Reading side chains in a minibinder against homoserine kinase

An arginine stands on a helix of homoserine kinase, its long, positively charged side chain beside a patch of leucines and alanines. This site is the target for a helical minibinder of 67 residues. All structures here are computed, and every verdict on binding is a prediction drawn from a modeled interface, with nothing measured.

Target sequence: MLEAGDRVAVSVPASSANLGPGFDAVGLGLELRDAYAVRVTSTPGLVVRLEGEGADELPTDETHLVARALRTALEVCGVDWLEGLGEQRLGLELECRNTIPMSAGLGSSAAALVGGLGLGFALVRGGLLTEDDLLLVNTHAGIAEGHPDNSSASVYGGMTVSWMPSPTTVRTAQLCVHEGIEPLALLPASTRLSTSTARGVLPPVVSRADAIGQAAKAALLTHAMTTDPSLLLDATEDRLHQEQRRGVYPESMGVVDELRSLGHAAVISGAGPAVLVLARAEVADAVVTEVRSWGRTWRVLRPGVAAEGVRVER

Starting binder: MEEIIKQVKEHFEEFEKKVHGPDSEKSAHILKHGLFLRFIGNHDLSKEELKRLREVLNEQVDIVLNK

Here is the predicted structure of the unmutated complex.
Amino acid sequence: MLEAGDRVAVSVPASSANLGPGFDAVGLGLELRDAYAVRVTSTPGLVVRLEGEGADELPTDETHLVARALRTALEVCGVDWLEGLGEQRLGLELECRNTIPMSAGLGSSAAALVGGLGLGFALVRGGLLTEDDLLLVNTHAGIAEGHPDNSSASVYGGMTVSWMPSPTTVRTAQLCVHEGIEPLALLPASTRLSTSTARGVLPPVVSRADAIGQAAKAALLTHAMTTDPSLLLDATEDRLHQEQRRGVYPESMGVVDELRSLGHAAVISGAGPAVLVLARAEVADAVVTEVRSWGRTWRVLRPGVAAEGVRVER
Amino acid sequence: MEEIIKQVKEHFEEFEKKVHGPDSEKSAHILKHGLFLRFIGNHDLSKEELKRLREVLNEQVDIVLNK
Repeated sequence: MLEAGDRVAVSVPASSANLGPGFDAVGLGLELRDAYAVRVTSTPGLVVRLEGEGADELPTDETHLVARALRTALEVCGVDWLEGLGEQRLGLELECRNTIPMSAGLGSSAAALVGGLGLGFALVRGGLLTEDDLLLVNTHAGIAEGHPDNSSASVYGGMTVSWMPSPTTVRTAQLCVHEGIEPLALLPASTRLSTSTARGVLPPVVSRADAIGQAAKAALLTHAMTTDPSLLLDATEDRLHQEQRRGVYPESMGVVDELRSLGHAAVISGAGPAVLVLARAEVADAVVTEVRSWGRTWRVLRPGVAAEGVRVER
Repeated sequence: MEEIIKQVKEHFEEFEKKVHGPDSEKSAHILKHGLFLRFIGNHDLSKEELKRLREVLNEQVDIVLNK
């Protein structure tokens, strides 16, 4: 039973999907976190306060994605947030401190879904998120996104491989990223791209040769990411999405092309326009120096791999 | 709102074809909640539209479980 004064907080990591050939299945958690907190108040209604990324753009009412995900988790737990809280003379105050750049291919919307669901379950559970709760978070976020790559990485952290055996089941295998890999996120200053726009330009079919090649590279990707980072340049080749989408992020593809010509495993992060470089740790500084030598329009982030997904904070 | 309702019905039609057995009730509620999140995440729905979406989702659950 919720009571006025009840409060929980979570943090949720950003993610990069695909990692090249892992299209719609593979995610990588990045240690760049949004922080969300909810408090039960004695004033019916919802108050939403925003800071950081998107604070000027996102809604501050019940239409906010984190608020919707929070309410969905409450509904799953049998709490009637639409009418029942008001009847108990209770309300919700939601705070979102966002650090994940929006519409950049770093999983901001997936983080909102995962964090909001995690908040709701944690609120009902007195500040705990169980493994069963994480399973529910992963399932609902994956269904909501339609492809459980970014969301699963935000739920569990590390590298994730996810699939849907049925329309209502999401399964995820978590892999330990080799310690010699440092992910670098490169963001263009002026370009944003929605996931729906990027998906809309992909052809509906692929050749058998491309399907076979992609399957081989996706399998190699799991080996390179966990065991042998020297294979990352080869393992991050993609035949299904990056070249097909070049027209919607030509500057980002130029960066990918340049870095790969220098031997670095650069890919488009998710649907872009951010570029992810899966750098070998011993040369990560050199990659950063190279990118910064190109001028000041690219923002370089070195977040690290998120060892954990969504978690309750103090 | 008409397009959202059409897509909801299409998803439950696909569910009915592919999901059978003793866990069907839990699975139908999972689909209900997941689609609720999908559509509120992709659309700016009013409070009235949210109530309508919830009603449609509940109706679809009843249809697929009652047969």

The binder's second helix makes most of the contacts, flanked by the first and third. Each mutant is made from and compared with the working design, the best sequence so far.

What happens with I40->E? The binder's I40, on the second helix, rests against the target's R68.

Prediction: The mutant is predicted to bind far worse and is set aside. It cannot be placed reliably on the target, so no contacts explain the loss. An opposite charge nearby evidently does not guarantee a useful salt bridge.

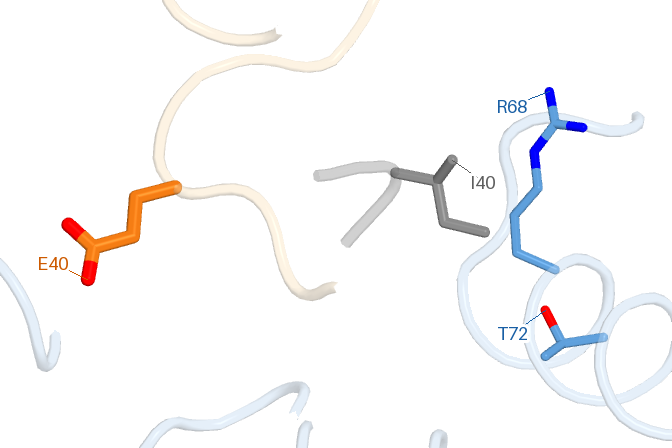
I40->E overlaid on the earlier pose, with the old side chain gray, the new one orange and target residues R68 and T72 blue. In every panel, a dashed line is a polar contact in that particular model; some don't hold up in repeat predictions, and the text doesn't count them.

What about L31->Y together with H33->L? On the binder's second helix, L31 touches target loop residue T168, while H33 lies against the target's E75 and V76.

Prediction: Predicted affinity is far lower, and neither replacement stays. No dependable bound arrangement emerges. Tyrosine may be too bulky here, but its effect cannot be separated from the loss of histidine.

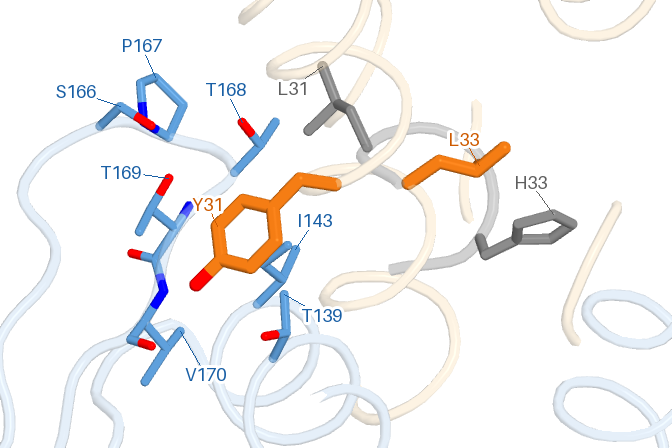
L31->Y and H33->L overlaid on the earlier pose, near target residues T139, I143, P167 and T168.

How does G41->K fare? The binder's G41, on the second helix, has no side chain and only grazes the target's L65.

Prediction: This mutant is predicted to bind far better and becomes the working design. K41 reaches the target's L65, S109 and L113 and forms a salt bridge with E145. Lysine probably suits this spot because its hydrocarbon stem covers the leucines while its tip meets the acid. Elsewhere, binder L37 gains contact with target R68, and binder R38 loses a hydrogen bond to the backbone of target A144.

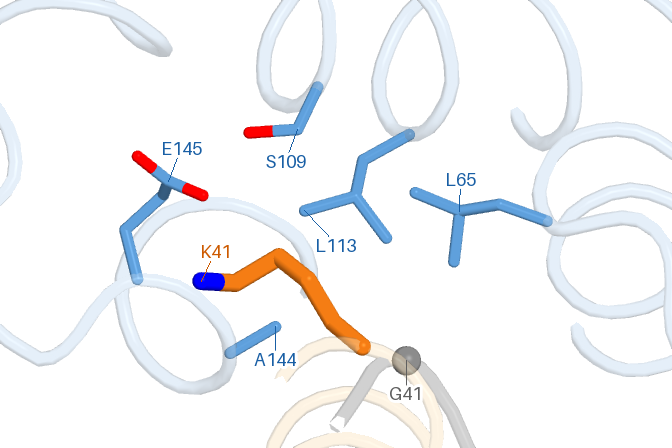
G41->K among target residues L65, S109, L113 and E145.

What follows from I40->S, which puts a small polar side chain where the binder's isoleucine leans on target R68?

Prediction: Predicted affinity is higher, and S40 is carried forward. It still touches R68 and now hydrogen bonds to it through both side chain and backbone. These bonds seem to outweigh the loss of a salt bridge between binder R54 and target E75.

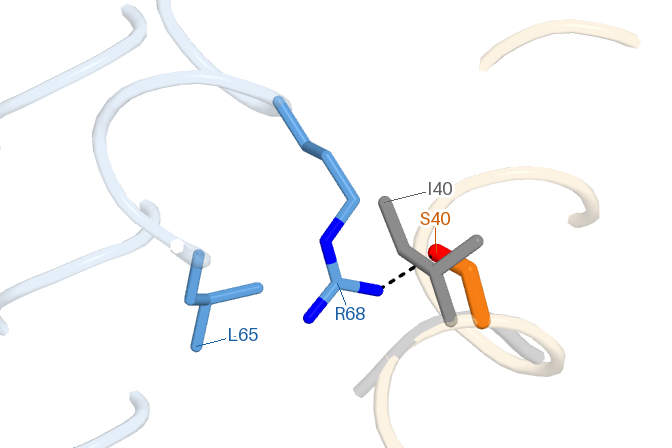
I40->S beside target residues L65 and R68.

What does L37->A do? The binder's L37 extends from the second helix to the target's R68, A69, T72, L113, L117 and A144.

Prediction: The alanine version is predicted to bind far worse, so leucine stays. Of those partners only A144 remains, and the short side chain likely leaves a mostly nonpolar pocket unfilled. Binder R54 regains its salt bridge with target E75 without making up the difference.

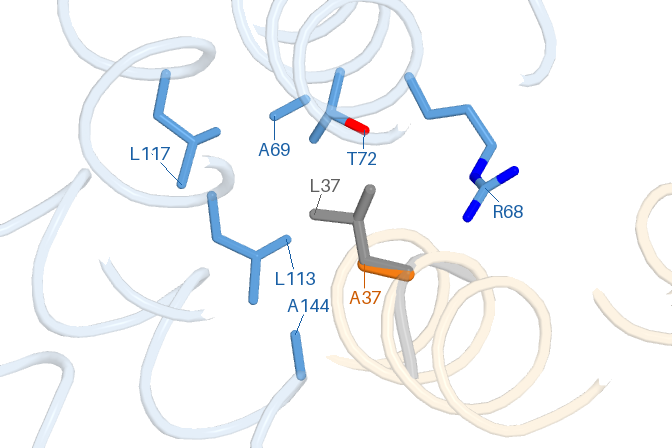
L37->A with target residues R68, A69, T72, L113, L117 and A144.

Where do K41->H and R54->F lead? Binder K41 touches the target's L65 and L113 and pairs with E145. Binder R54, on the third helix, lies against the similarly charged target R71.

Prediction: Predicted affinity is lower, and the pair is dropped. H41 retains only L65, while F54 merely brushes R71 and E75. Losing the lysine's salt bridge is a plausible cause, although either replacement could contribute.

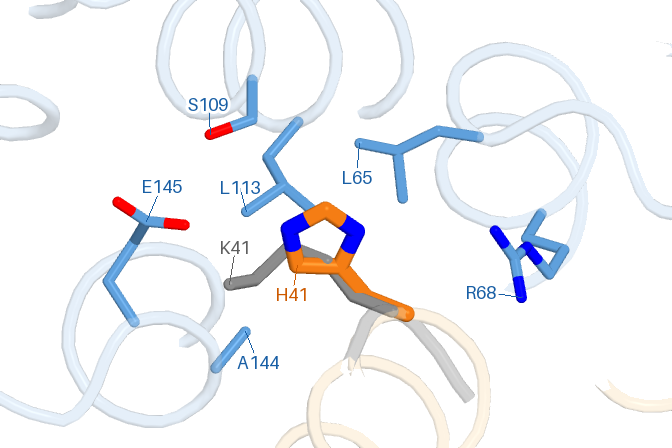
K41->H near target residues L65, L113 and E145.

And E14->D combined with S40->E? The binder's E14, on the first helix, touches target P167, and its S40 hydrogen bonds to target R68.

Prediction: The mutant is predicted to bind better, and both replacements enter the working design. D14 still touches P167. E40 keeps the backbone hydrogen bond to R68 and forms salt bridges with both R68 and R71 of the target. Binder I30, H33 and F36 gain contact with target H140, E75 and R71, respectively, while H33 leaves target T72 and binder R54 stops resting on R71.

The salt bridges are the likelier explanation, but neither replacement is tested alone here. Recall that glutamate at 40 fares very badly in the starting binder. This version also carries K41 and D14, and perhaps the lysine holds the helix where glutamate can reach its partners.

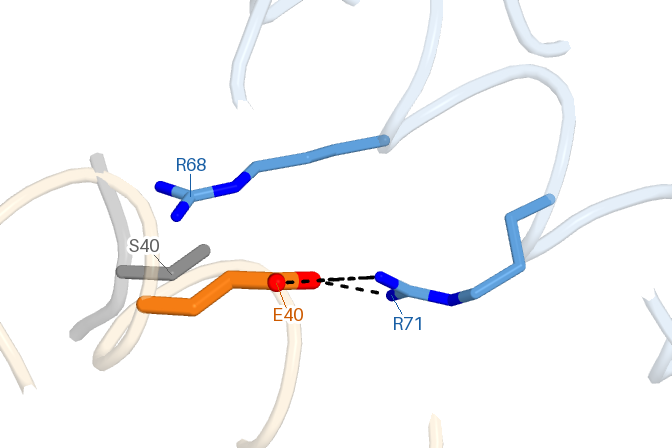
S40->E with target residues R68 and R71.

What comes of R54->M? The binder's R54 now has a salt bridge with target E75 but sits near the positive charge of target R71.

Prediction: Predicted affinity is about the same, and R54 is retained. Methionine finds no lasting contact with the target. Removing an attraction and a repulsion together may roughly cancel out.

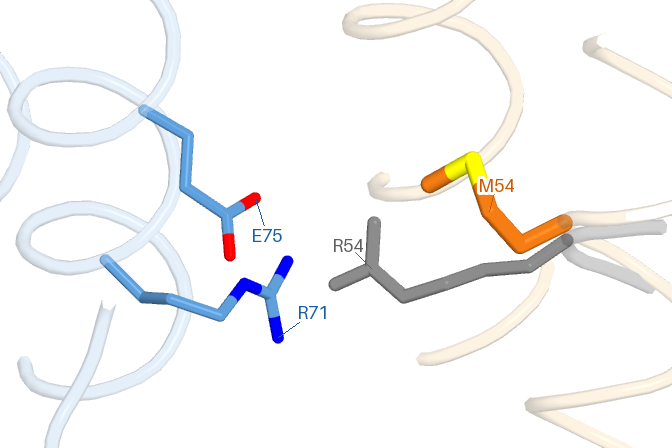
R54->M with target residues R71 and E75.

How do G34->A and L37->D play out? On the second helix, binder G34 skims the target's H140, I143 and A144, while binder L37 occupies its pocket around A69 and L113.

Prediction: Together they are predicted to bind worse, and neither is kept. A34 presses more fully on the same neighbors, and D37 trades the pocket contacts for a salt bridge with target R68 and a hydrogen bond to H140. The binder shifts, rearranging its contacts with the target's S166 to T168 loop. The polar bonds probably repay only part of the lost leucine packing.

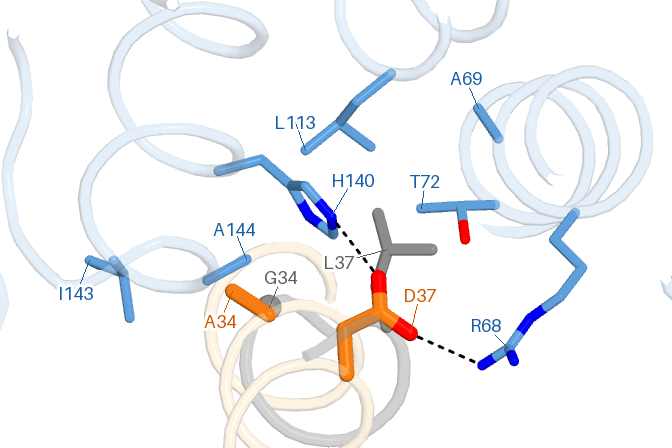
G34->A and L37->D among target residues R68, L113, H140, I143 and A144.

What is the effect of D14->V, where the binder's aspartate touches target P167?

Prediction: The mutant is predicted to bind about equally well, and D14 stays. Valine touches the same proline, as glutamate and aspartate do, suggesting that this contact does not depend on charge.

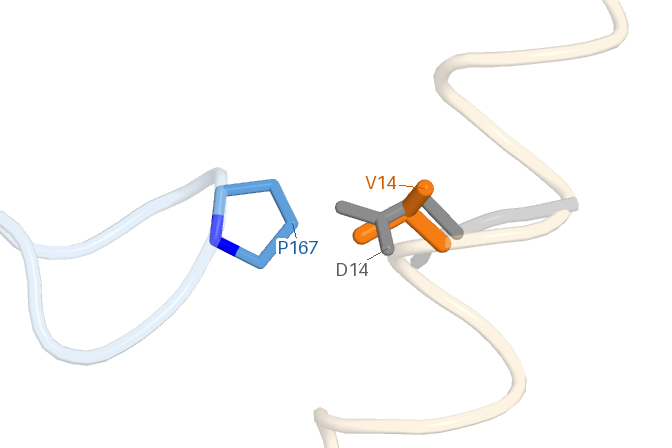
D14->V beside target residue P167.

What should we expect from S27->H? The binder's S27, early in the second helix, sits against target T168.

Prediction: Predicted affinity is essentially unchanged, so the working design keeps serine. Histidine preserves the contact and adds a hydrogen bond to T168, which may be worth little more than the bonds to water it displaces.

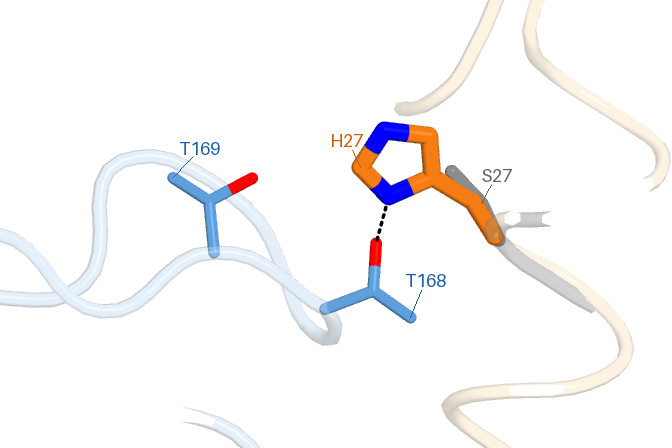
S27->H with target residues T168 and T169.

How about L31->T, at another binder position that touches target T168?

Prediction: This one is predicted to bind far worse and is discarded. Its position on the target is too uncertain for contacts to be read. Threonine is shorter, more polar and less favorable in a helix, so it may disturb either the packing or the helix itself.

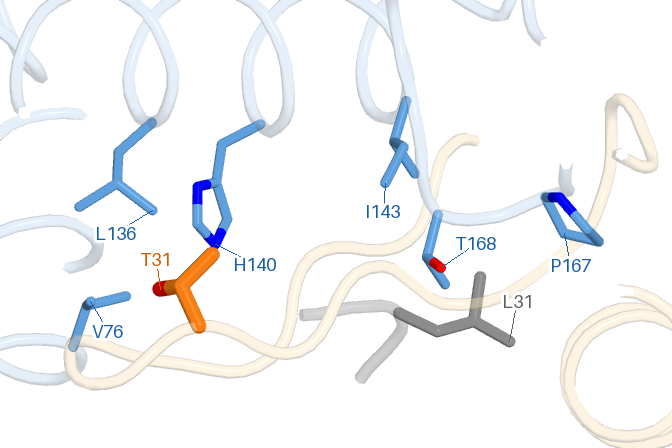
L31->T overlaid on the earlier pose, near target residues H140, I143, P167 and T168.

What if L31->F comes with L37->R? Binder L31 meets target T168, and binder L37 meets target R68, A69, T72, L113 and A144.

Prediction: Predicted affinity is far lower, with no trustworthy placement, and both leucines stay. Arginine would bring a positive charge into a mostly nonpolar pocket beside R68, and phenylalanine might crowd the loop, but the blame cannot be divided.

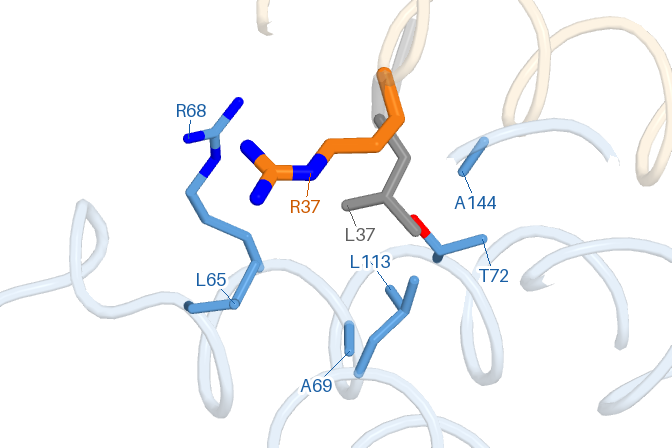
L37->R with target residues R68, A69, T72, L113 and A144.

What does G34->Y bring, given the binder glycine's faint contact with target H140, I143 and A144?

Prediction: The mutant is predicted to bind far worse, and glycine remains. Y34 lies against target I143, P167 and T168, and the binder moves, pulling its F15, K18 and S27 off the target loop. The ring probably lacks room in the earlier arrangement.

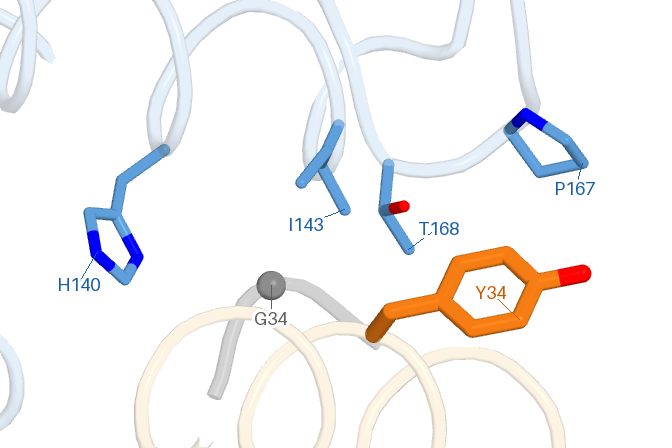
G34->Y among target residues H140, I143, P167 and T168.

The best design overall carries E14->D, I40->E (by way of serine) and G41->K. It is predicted to bind far better than the start, and its interface is modeled with confidence.

Final binder: MEEIIKQVKEHFEDFEKKVHGPDSEKSAHILKHGLFLRFEKNHDLSKEELKRLREVLNEQVDIVLNK

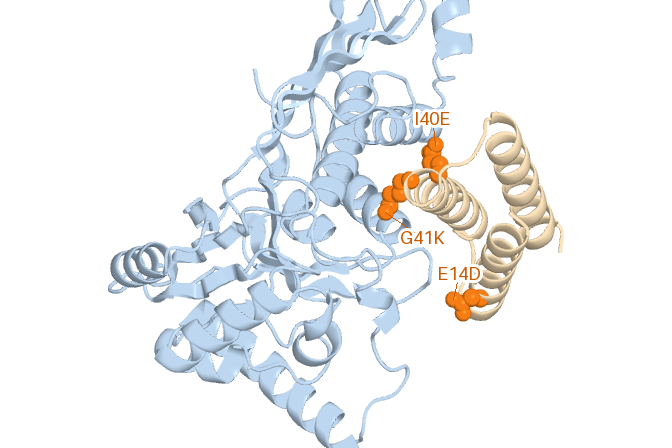
The whole final complex, with the target pale blue, the binder pale orange and side chains that differ from the start as orange spheres.

What, then, does this target want? The predictions favor a binder whose second helix offers leucine at 37 to the pocket around target A69, L113 and A144, and lysine at 41 to cover target L65 and pair with E145. With that lysine present, they favor a polar partner for target R68 at binder position 40: serine helps, and glutamate, tested alongside D14, does best and also reaches target R71.

They also favor keeping the binder's leucine at 31 against target T168 and a very small residue at 34, while positions 14, 27 and 54 tolerate the single replacements tried. The changes to avoid are shrinking or charging position 37, putting a large ring at 34, and giving up L31 or K41.